# Changing an antibody Fv against a RelE/StbE family toxin

The target was a RelE/StbE family addiction module toxin from Flavobacteriaceae, or possibly one domain of it: MVEKTYKIIWTNEAKNDLKDIFDFIKKQSVQSAKNVISDIRNAPKSVHFLHQNEKEYYNNKYRRIIIRNYKVLYRINEFNNELIVAAVFHTNQEPEKLSEID

The starting binder was an antibody Fv: VH: EVQLQQSGPELVKPGASVKISCKASGYTFTRHSINWVKQSHGKNLEWIGLIFPKNGDTRYNQKFKGKATLTVDKSSRTAYMELLSLTSEDSAVYYCARLSKAIGLLDVWGAGTTVTVSS VL: DIQMTQTTSSLSASLGDRVTISCRASQDINNDLHWYQQKPDGTVNLLIFYADNLNSGVPSRFSGSGSGTDYSLTISNLEQEDIATYFCQQKSGYIVTFGGGTKLEIK

Predicted starting complex, target first:
Amino acid sequence: MVEKTYKIIWTNEAKNDLKDIFDFIKKQSVQSAKNVISDIRNAPKSVHFLHQNEKEYYNNKYRRIIIRNYKVLYRINEFNNELIVAAVFHTNQEPEKLSEID
Amino acid sequence: EVQLQQSGPELVKPGASVKISCKASGYTFTRHSINWVKQSHGKNLEWIGLIFPKNGDTRYNQKFKGKATLTVDKSSRTAYMELLSLTSEDSAVYYCARLSKAIGLLDVWGAGTTVTVSS
Amino acid sequence: DIQMTQTTSSLSASLGDRVTISCRASQDINNDLHWYQQKPDGTVNLLIFYADNLNSGVPSRFSGSGSGTDYSLTISNLEQEDIATYFCQQKSGYIVTFGGGTKLEIK
């Protein structure tokens, strides 16, 4: 088994998702918002294999990382050695969010 | 400031239809679903359905399929609900509400639109 | 669908009282239980989410508790502005279900 280091690409939608999450949490605590965003941004860095994480039940085009109460959806472009983060959303928002990531 | 502005009261006759609106401001309209909720005089809240503004996809409470139709106009940042074949049981206050991306819950509600079906 | 039951439809209390409003789910909802306040003018606000998390701007006299099927909203030191109807709510996938509401009045 060969470990890979993927180039991590954040889509504009995923970047906006991070901003929305940060803006909500910082109303309670700026430090908590920083910690949550840092954990989410770092989560894709631990992906080294194509099948490492489970496919998303509601859209099998993507795989998912669960971190804190958030789901990080990504796909891998093996040809370009890229990991593309498509969305980040609260686990309770699964059906609505999936219609927005095309 | 995030706001949902609903259209004014409607007085309609049985058998007619009505279309009420919900105009969004203060956020990116296409990034949040709009949900609709009925409140009857018994104070009961019933979820009608939702619409995803980006692509127009809808999900309905089975009870309201055939009664309610949800649409959006992205250019005016407005969601619509049309109620068909009105009866006195459709007399209620109808709310629109936005789903929060950060917690997955209805965090901002409109002020409600009263629909009165009179004989 | 999951049924949400608020057995107390109205409740009277005095200013300064501690008030508890109950909500029961027809099955274990794993703390996916939220509380909304509807003021007399119809304004609806999210108070508490995921059983015990206080929404931003909500006074600390509001608190939530419970697990499994049984949940409660508590208002300590009741104030005049707390006159409202309180609804519990859960969400299963995209389906949203509310309790029947509890109207709180001041004696």
């Amino acid at each position: 088994m060969v470990e890979k280091t993927y180039k991590i690409i954040w889509t504009n939608e995923a970047k906006n998702d991070l901003k929305d999450i940060f803006d909500f949490i910082k109303k309670q605590s700026v430090q908590s918002a920083k910690n949550v965003i840092s954990d989410i941004r770092n989560a894709p860095k631990s992906v080294h294999f194509l099948h490492q994480n489970e496919k998303e039940y509601y859209n099998n085009k993507y795989r998912r990382i669960i971190i804190r109460n958030y789901k990080v959806l990504y796909r891998i472009n093996e040809f370009n050695n890229e990991l593309i983060v498509a969305a980040v959303f609260h686990t309770n928002q699964e059906p609505e969010k999936l219609s927005e990531i095309d | 400031e995030v706001q949902l502005q609903q259209s004014g009261p409607e007085l309609v006759k049985p058998g007619a239809s009505v279309k009420i609106s919900c105009k969004a401001s203060g956020y990116t309209f296409t990034r949040h679903s709009i949900n609709w909720v009925k409140q009857s005089h018994g104070k009961n809240l019933e979820w009608i359905g939702l619409i995803f503004p980006k692509n127009g996809d809808t999900r309905y409470n089975q009870k309201f399929k055939g009664k309610a139709t949800l649409t959006v106009d992205k250019s005016s940042r407005t969601a619509y609900m049309e109620l068909l074949s009105l009866t006195s049981e459709d007399s209620a206050v109808y709310y629109c509400a936005r789903l929060s991306k950060a917690i997955g819950l209805l965090d901002v509600w409109g002020a409600g639109t009263t629909v009165t079906v009179s004989s | 669908d999951i049924q949400m039951t608020q057995t107390t439809s109205s409740l009277s209390a005095s200013l300064g009282d501690r008030v508890t409003i109950s909500c029961r789910a027809s099955q274990d909802i794993n703390n996916d239980l939220h509380w909304y306040q509807q003021k007399p003018d119809g304004t609806v606000n999210l108070l508490i989410f995921y059983a015990d998390n206080l929404n931003s701007g909500v006074p600390s006299r509001f608190s939530g508790s419970g697990s499994g099927t049984d949940y409660s909203l508590t208002i300590s030191n009741l104030e005049q502005e707390d006159i409202a109807t309180y609804f519990c709510q859960q969400k299963s996938g995209y389906i949203v279900t509310f309790g029947g509401g509890t109207k709180l009045e001041i004696k």

The site combined a helical face of the target (E13 to Q28), strand residues including Y70, F89 and H90, and a loop running on from N92. At the start, heavy R31 formed salt bridges with target E13, D17 and D20. Heavy CDR-H3 lay against target I21 and F24, while the light chain reached target F24, K27, H90, N92 and E96.

Residues are numbered sequentially along each chain, and binder residues are labelled heavy or light. Each round altered the parent, meaning the best design up to then. All structures and binding effects are model predictions, and experiments might show otherwise.

## Round 1: light L54Y

The binder was altered by light L54Y, and its predicted grip on the target stayed about the same. In CDR-L2, the leucine had only grazed target Q28. The tyrosine hydrogen-bonded to Q28 through its backbone, which suggested that the ring itself added little. The parent was kept.

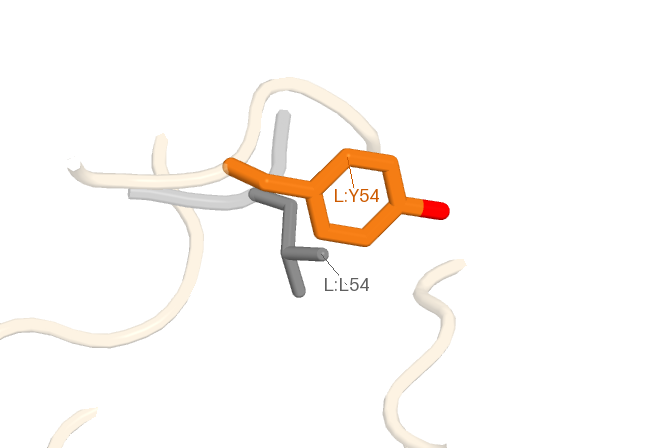
Light L54Y, with the old side chain gray and the new one orange; target residues, blue in these close-ups, are too distant to appear here. These views use one predicted model apiece and draw its polar contacts as dashes; only those that persist from model to model count as bonds in the text.

## Round 2: heavy I103L

In the heavy I103L variant, predicted recognition of the target was far better. The isoleucine in CDR-H3 had rested against target F24, whereas leucine reached both F24 and Y70. Heavy L105 also came against F24, and heavy A102 traded its F24 contact for one with target D17 and a backbone-to-backbone hydrogen bond with target H90. Heavy R31 and L99 lost some contact.

Leucine branches one carbon farther from the backbone than isoleucine, and this shape probably seated the whole loop better against the aromatic patch. The variant became the parent.

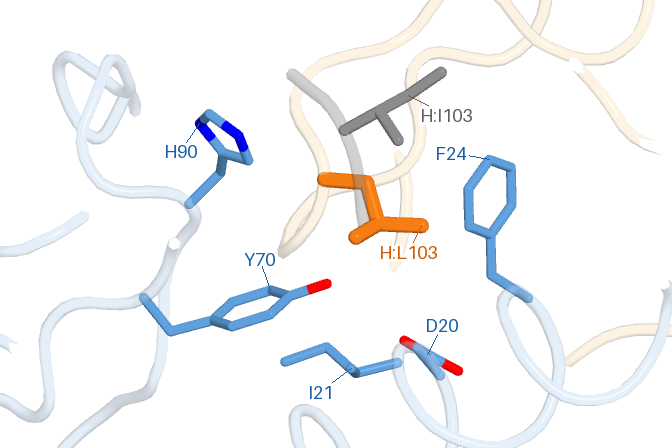
Heavy I103L with target D20, I21, F24, Y70 and H90.

## Round 3: heavy S100G

Heavy S100G was a large predicted setback. Serine and glycine alike only brushed target Q93, but their CDR-H3 neighbors shifted. Heavy K101 lost its contacts with target F89 and Q93, and heavy A102 left target D17, despite some gains elsewhere. Glycine frees the backbone, so serine may have been holding the loop in shape. The change was dropped.

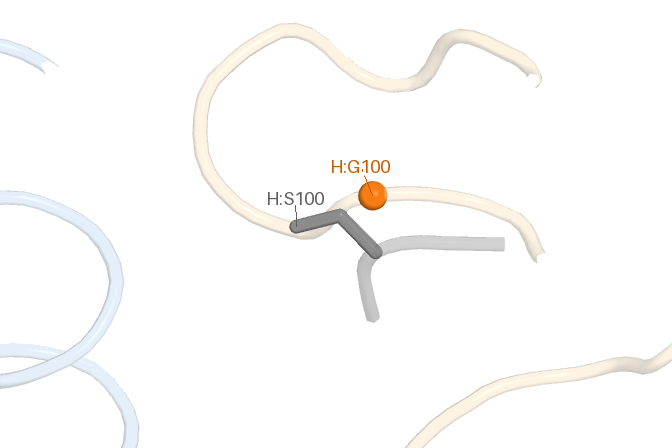
Heavy S100G, with no target residue near enough to show.

## Round 4: heavy L99N

With heavy L99N, the predicted grip was greatly loosened, and the binder could no longer be placed reliably. The leucine had made only glancing contact with target E96, too little to explain the result. It may have supported the base of CDR-H3 in a way that polar asparagine could not. Leucine stayed.

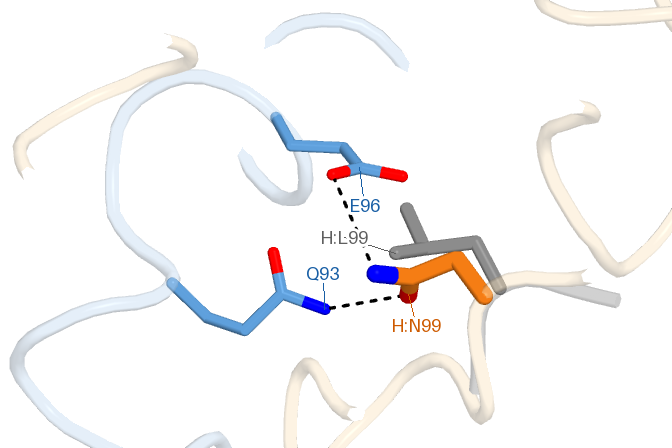
Heavy L99N with target Q93 and E96.

## Round 5: heavy L105G

In the heavy L105G variant, predicted recognition was far poorer, and no trustworthy binding arrangement emerged. The leucine had lain against target F24. Glycine removed that nonpolar surface and made CDR-H3 more flexible, either of which could have been costly. The parent was retained.

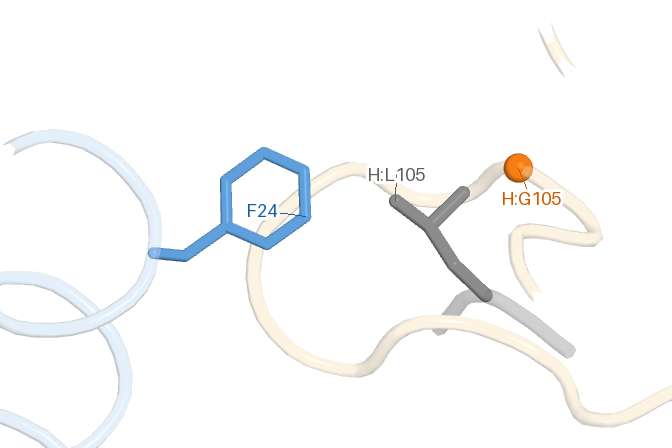
Heavy L105G with target F24.

## Round 6: heavy N55G

Heavy N55G was predicted to be a neutral change. Neither residue at this CDR-H2 position kept a lasting contact with the target. Gains and losses elsewhere seemed to cancel: heavy H32 met target D20, for instance, while heavy K101 left target F89. The change was not carried forward.

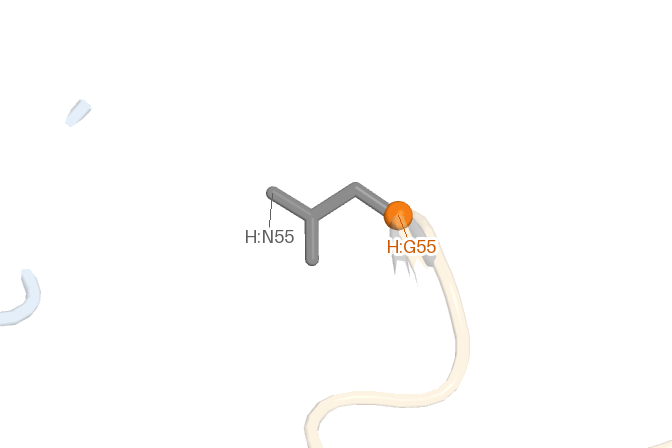
Heavy N55G, with the old binder laid onto the new pose and no target residue near enough to show.

## Round 7: light N55H

The change light N55H loosened the predicted grip. Asparagine in CDR-L2 had skimmed target F24 and Q28. Histidine pressed more fully against F24, and heavy A102 gained a backbone hydrogen bond to target Q93. These added contacts did not explain the decline, and asparagine was kept.

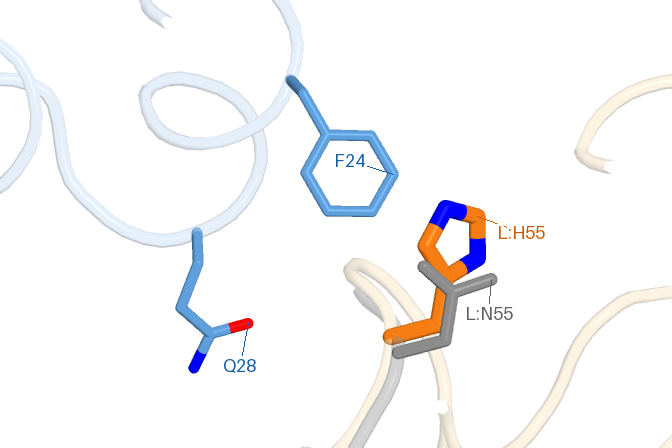
Light N55H with target F24 and Q28.

## Round 8: light Y50H

In the light Y50H variant, predicted recognition was far poorer. The CDR-L2 tyrosine had covered target H90 and N92. Histidine still touched H90 and hydrogen-bonded to it, but no longer covered N92. Backbone hydrogen bonds from light N30 to target N92 and from light G93 to target E94 also disappeared, although light D32 gained a bond to N92. The larger ring probably supported the light chain's fit along this loop, and tyrosine stayed.

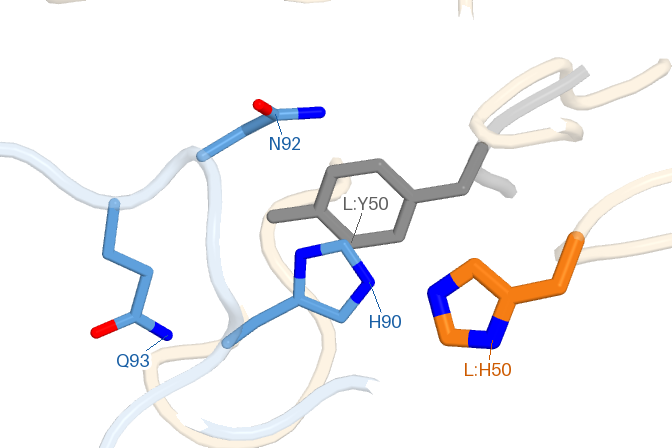
Light Y50H with target H90, N92 and Q93.

## Round 9: heavy A102P / light N31Y

The pair heavy A102P / light N31Y was a large predicted setback, leaving the binder without a dependable placement. Heavy A102 had fitted against target D17 and I21 and bonded backbone to backbone with target H90. Light N31, in CDR-L1, had scarcely met target N92. Proline restricts the backbone and lacks an amide hydrogen, making it a plausible cause, but the bulky tyrosine could also have interfered. Neither was tested alone, and both were dropped.

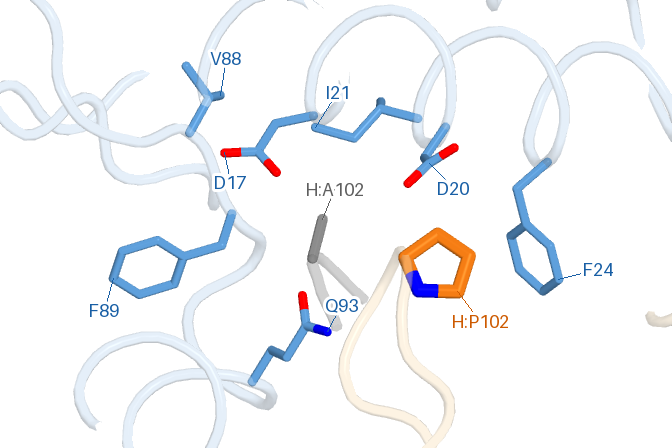
Heavy A102P with target D17, D20, I21, F24, V88, F89 and Q93.

## Round 10: heavy N55G/L105Y

The binder was altered by heavy N55G/L105Y, and its predicted grip was greatly loosened, with no reliable complex modelled. Heavy N55 had had no persistent partner, while heavy L105 had rested against target F24. Since N55G alone had been neutral on this parent, suspicion fell on the tyrosine. The parent was kept.

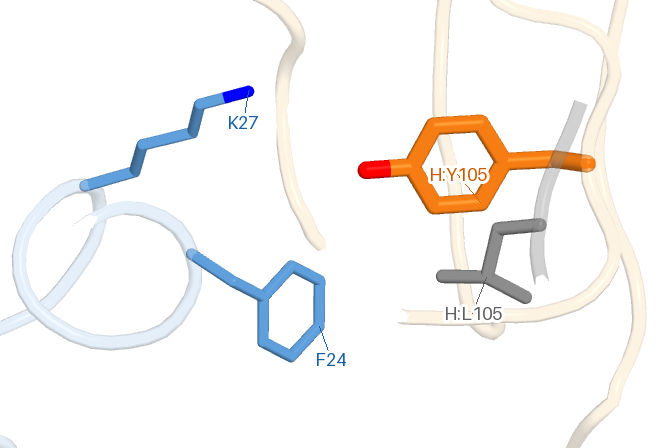
Heavy L105Y with target F24 and K27.

## Round 11: heavy K101R

In the heavy K101R variant, predicted recognition was better. Lysine had formed salt bridges with target E13 and D17, touched target F89 and made a backbone hydrogen bond to target Q93. Arginine gave up E13 but kept the rest and lay more closely against D17. Its broad, flat guanidinium group probably suited a spot with both an acid and an aromatic ring. This variant became the parent.

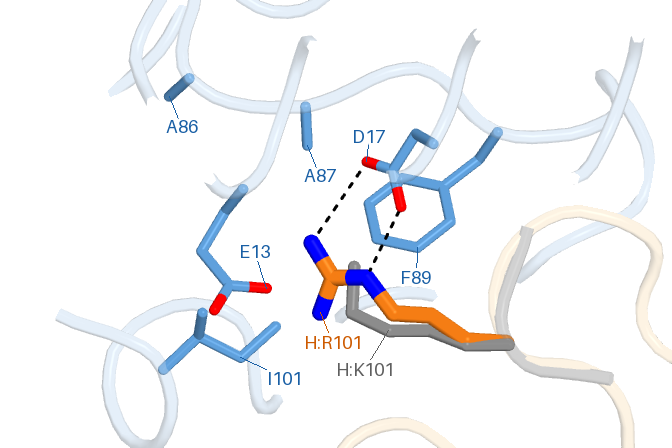
Heavy K101R with target E13, D17, A86, A87, F89 and I101.

## Round 12: heavy L105Y

Heavy L105Y alone was a large predicted setback, and the binder's position again became uncertain. The leucine's contact with target F24 could not be confirmed for tyrosine. As glycine had also fared badly, the position appeared to need a nonpolar side chain of moderate size. Leucine was retained.

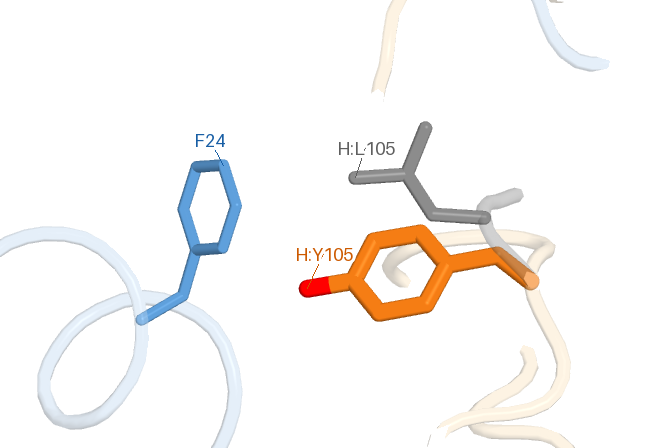
Heavy L105Y with target F24.

## Round 13: heavy L99F / light N55Q

With heavy L99F / light N55Q, the predicted grip was loosened. Neither leucine nor phenylalanine at heavy 99 held a consistent target contact. Glutamine at light 55 leaned on target F24, which asparagine had only skimmed. Light K91 lost its hydrogen bond to target Q93, while new contacts formed with target D20, I21 and Q28. The result echoed light N55H, but the effects of the two changes could not be separated. Both were discarded.

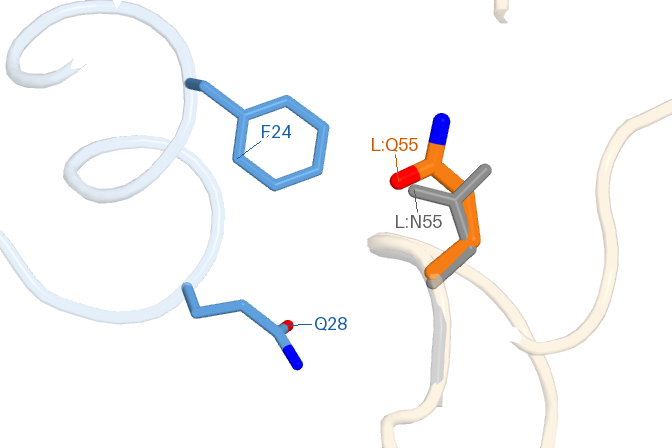
Light N55Q with target F24 and Q28.

## Round 14: heavy F52Y

In the heavy F52Y variant, predicted recognition was essentially intact. The CDR-H2 phenylalanine had just reached target E100. Tyrosine lay against target K97 and E100 and hydrogen-bonded to K97. Such a bond may gain little where water competes for the same groups. The parent remained.

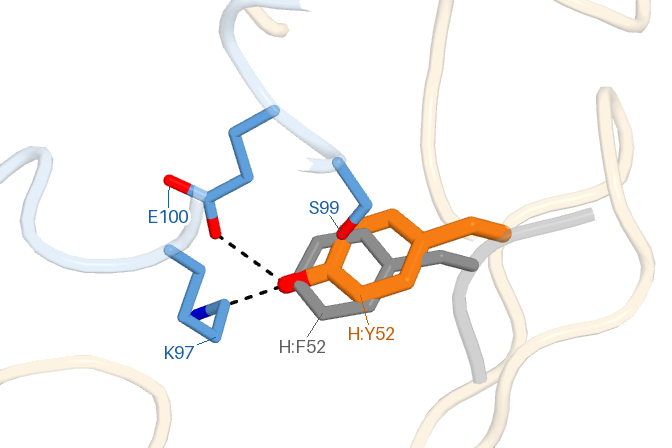
Heavy F52Y with target K97, S99 and E100.

## Round 15: heavy N55D

Heavy N55D was a neutral change in the prediction. Where asparagine had lacked a stable partner, aspartate formed a salt bridge with target K97, and heavy F52 also settled against K97. The charges were complementary, but this was apparently not enough, and the parent was kept.

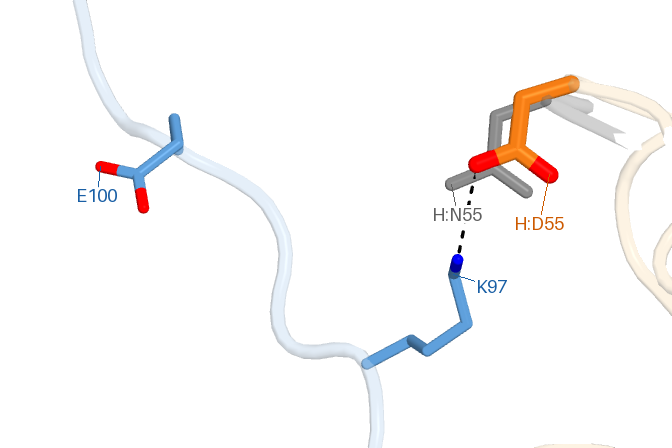
Heavy N55D with target K97 and E100.

## Round 16: heavy N55D / light Y94S

The binder was altered by heavy N55D / light Y94S, and its predicted grip was tightened. Heavy D55 again paired with target K97. In CDR-L3, light Y94 had only grazed K97, whereas serine hydrogen-bonded to target E96. Heavy F52 met both E96 and K97, and heavy K54 gained a salt bridge with target E13. Backbone bonds from heavy R101 to target Q93 and from light G93 to target E94 were lost.

Since N55D alone had been neutral on this parent, the serine appeared to be needed, perhaps because a small hydroxyl side chain fitted better beside E96. Whether it would have helped without the aspartate was untested. Both changes entered the new parent.

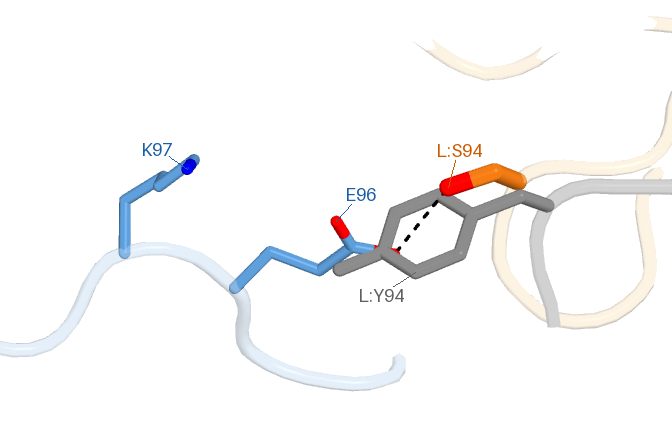
Light Y94S with target E96 and K97.

## Round 17: heavy R101L

In the heavy R101L variant, predicted recognition was poorer. Arginine had paired with target D17, lain against target F89 and hydrogen-bonded to the backbone of target E96. Leucine offered only a backbone bond to target Q93. Heavy L103 also lost target Y70, and light Y50 lost its bond to Q93. The position evidently favored a long, positive side chain, and arginine stayed.

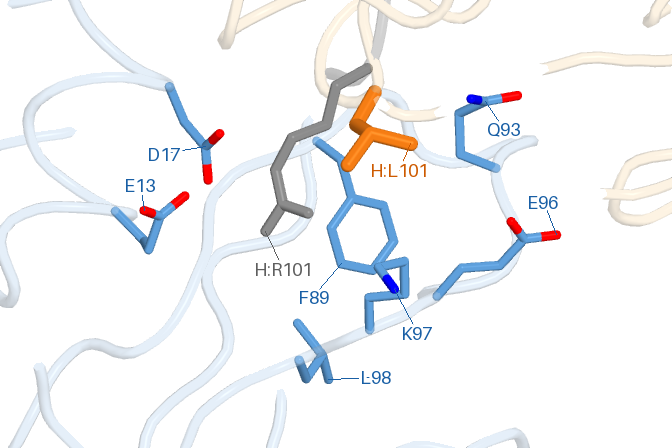
Heavy R101L with target E13, D17, F89, Q93, E96, K97 and L98.

## Round 18: heavy G104A

Heavy G104A was a large predicted setback. Glycine had scarcely reached target Q93, while alanine pressed against it and bonded to it through the backbone. Other contacts appeared too, but heavy K54 lost target E13, heavy R101 lost the backbone of target E96, and light Y50 lost its bond to Q93. The added methyl group may have crowded Q93 or disfavored a CDR-H3 bend that glycine allowed. The change was dropped.

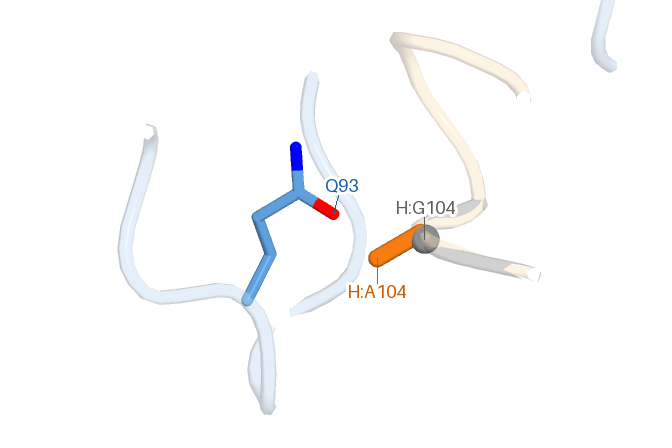
Heavy G104A with target Q93.

## The final design and what the target favors

The best design came from round 16 and carried heavy N55D/K101R/I103L and light Y94S. Its interface was modelled with confidence, and it was predicted to bind far better than the starting Fv.

Its sequence was: VH: EVQLQQSGPELVKPGASVKISCKASGYTFTRHSINWVKQSHGKNLEWIGLIFPKDGDTRYNQKFKGKATLTVDKSSRTAYMELLSLTSEDSAVYYCARLSRALGLLDVWGAGTTVTVSS VL: DIQMTQTTSSLSASLGDRVTISCRASQDINNDLHWYQQKPDGTVNLLIFYADNLNSGVPSRFSGSGSGTDYSLTISNLEQEDIATYFCQQKSGSIVTFGGGTKLEIK

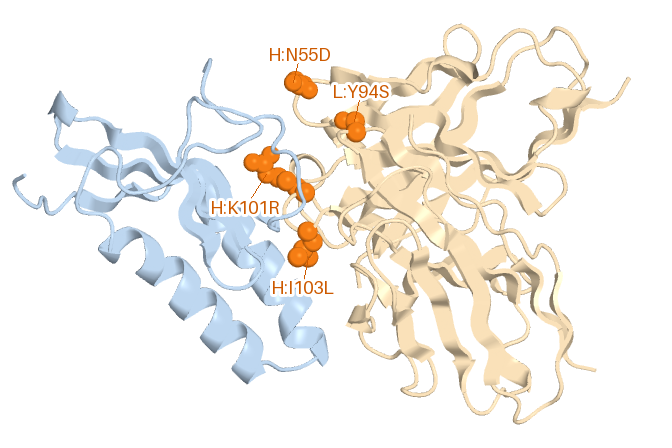
The final complex, with the target pale blue, the binder pale orange and side chains that differ from the start shown as orange spheres.

The predictions favored a closely fitted CDR-H3. Leucines at heavy 103 and 105 covered target F24, with heavy L103 also reaching target Y70. The small heavy A102 sat against target I21 and bonded to the backbone of target H90. Heavy L99, S100 and G104 were best left alone despite little direct contact, probably because they shaped the loop.

Around this core, the predictions favored positive charge facing the target's acidic helix, especially arginine at heavy 101 beside target D17 and F89. Heavy R31, never varied, paired with target E13, D17 and D20. The target's H90 to Q93 stretch suited tyrosine at light 50, and its E96 and K97 suited serine at light 94 together with aspartate at heavy 55.

The predictions disfavored glycine or tyrosine at heavy 105, an uncharged leucine at heavy 101, a smaller ring at light 50 and extra bulk at heavy 104 or, less certainly, light 55. Added contacts alone were a poor guide to predicted binding, and the largest gain came from reshaping one nonpolar side chain against target F24 and Y70.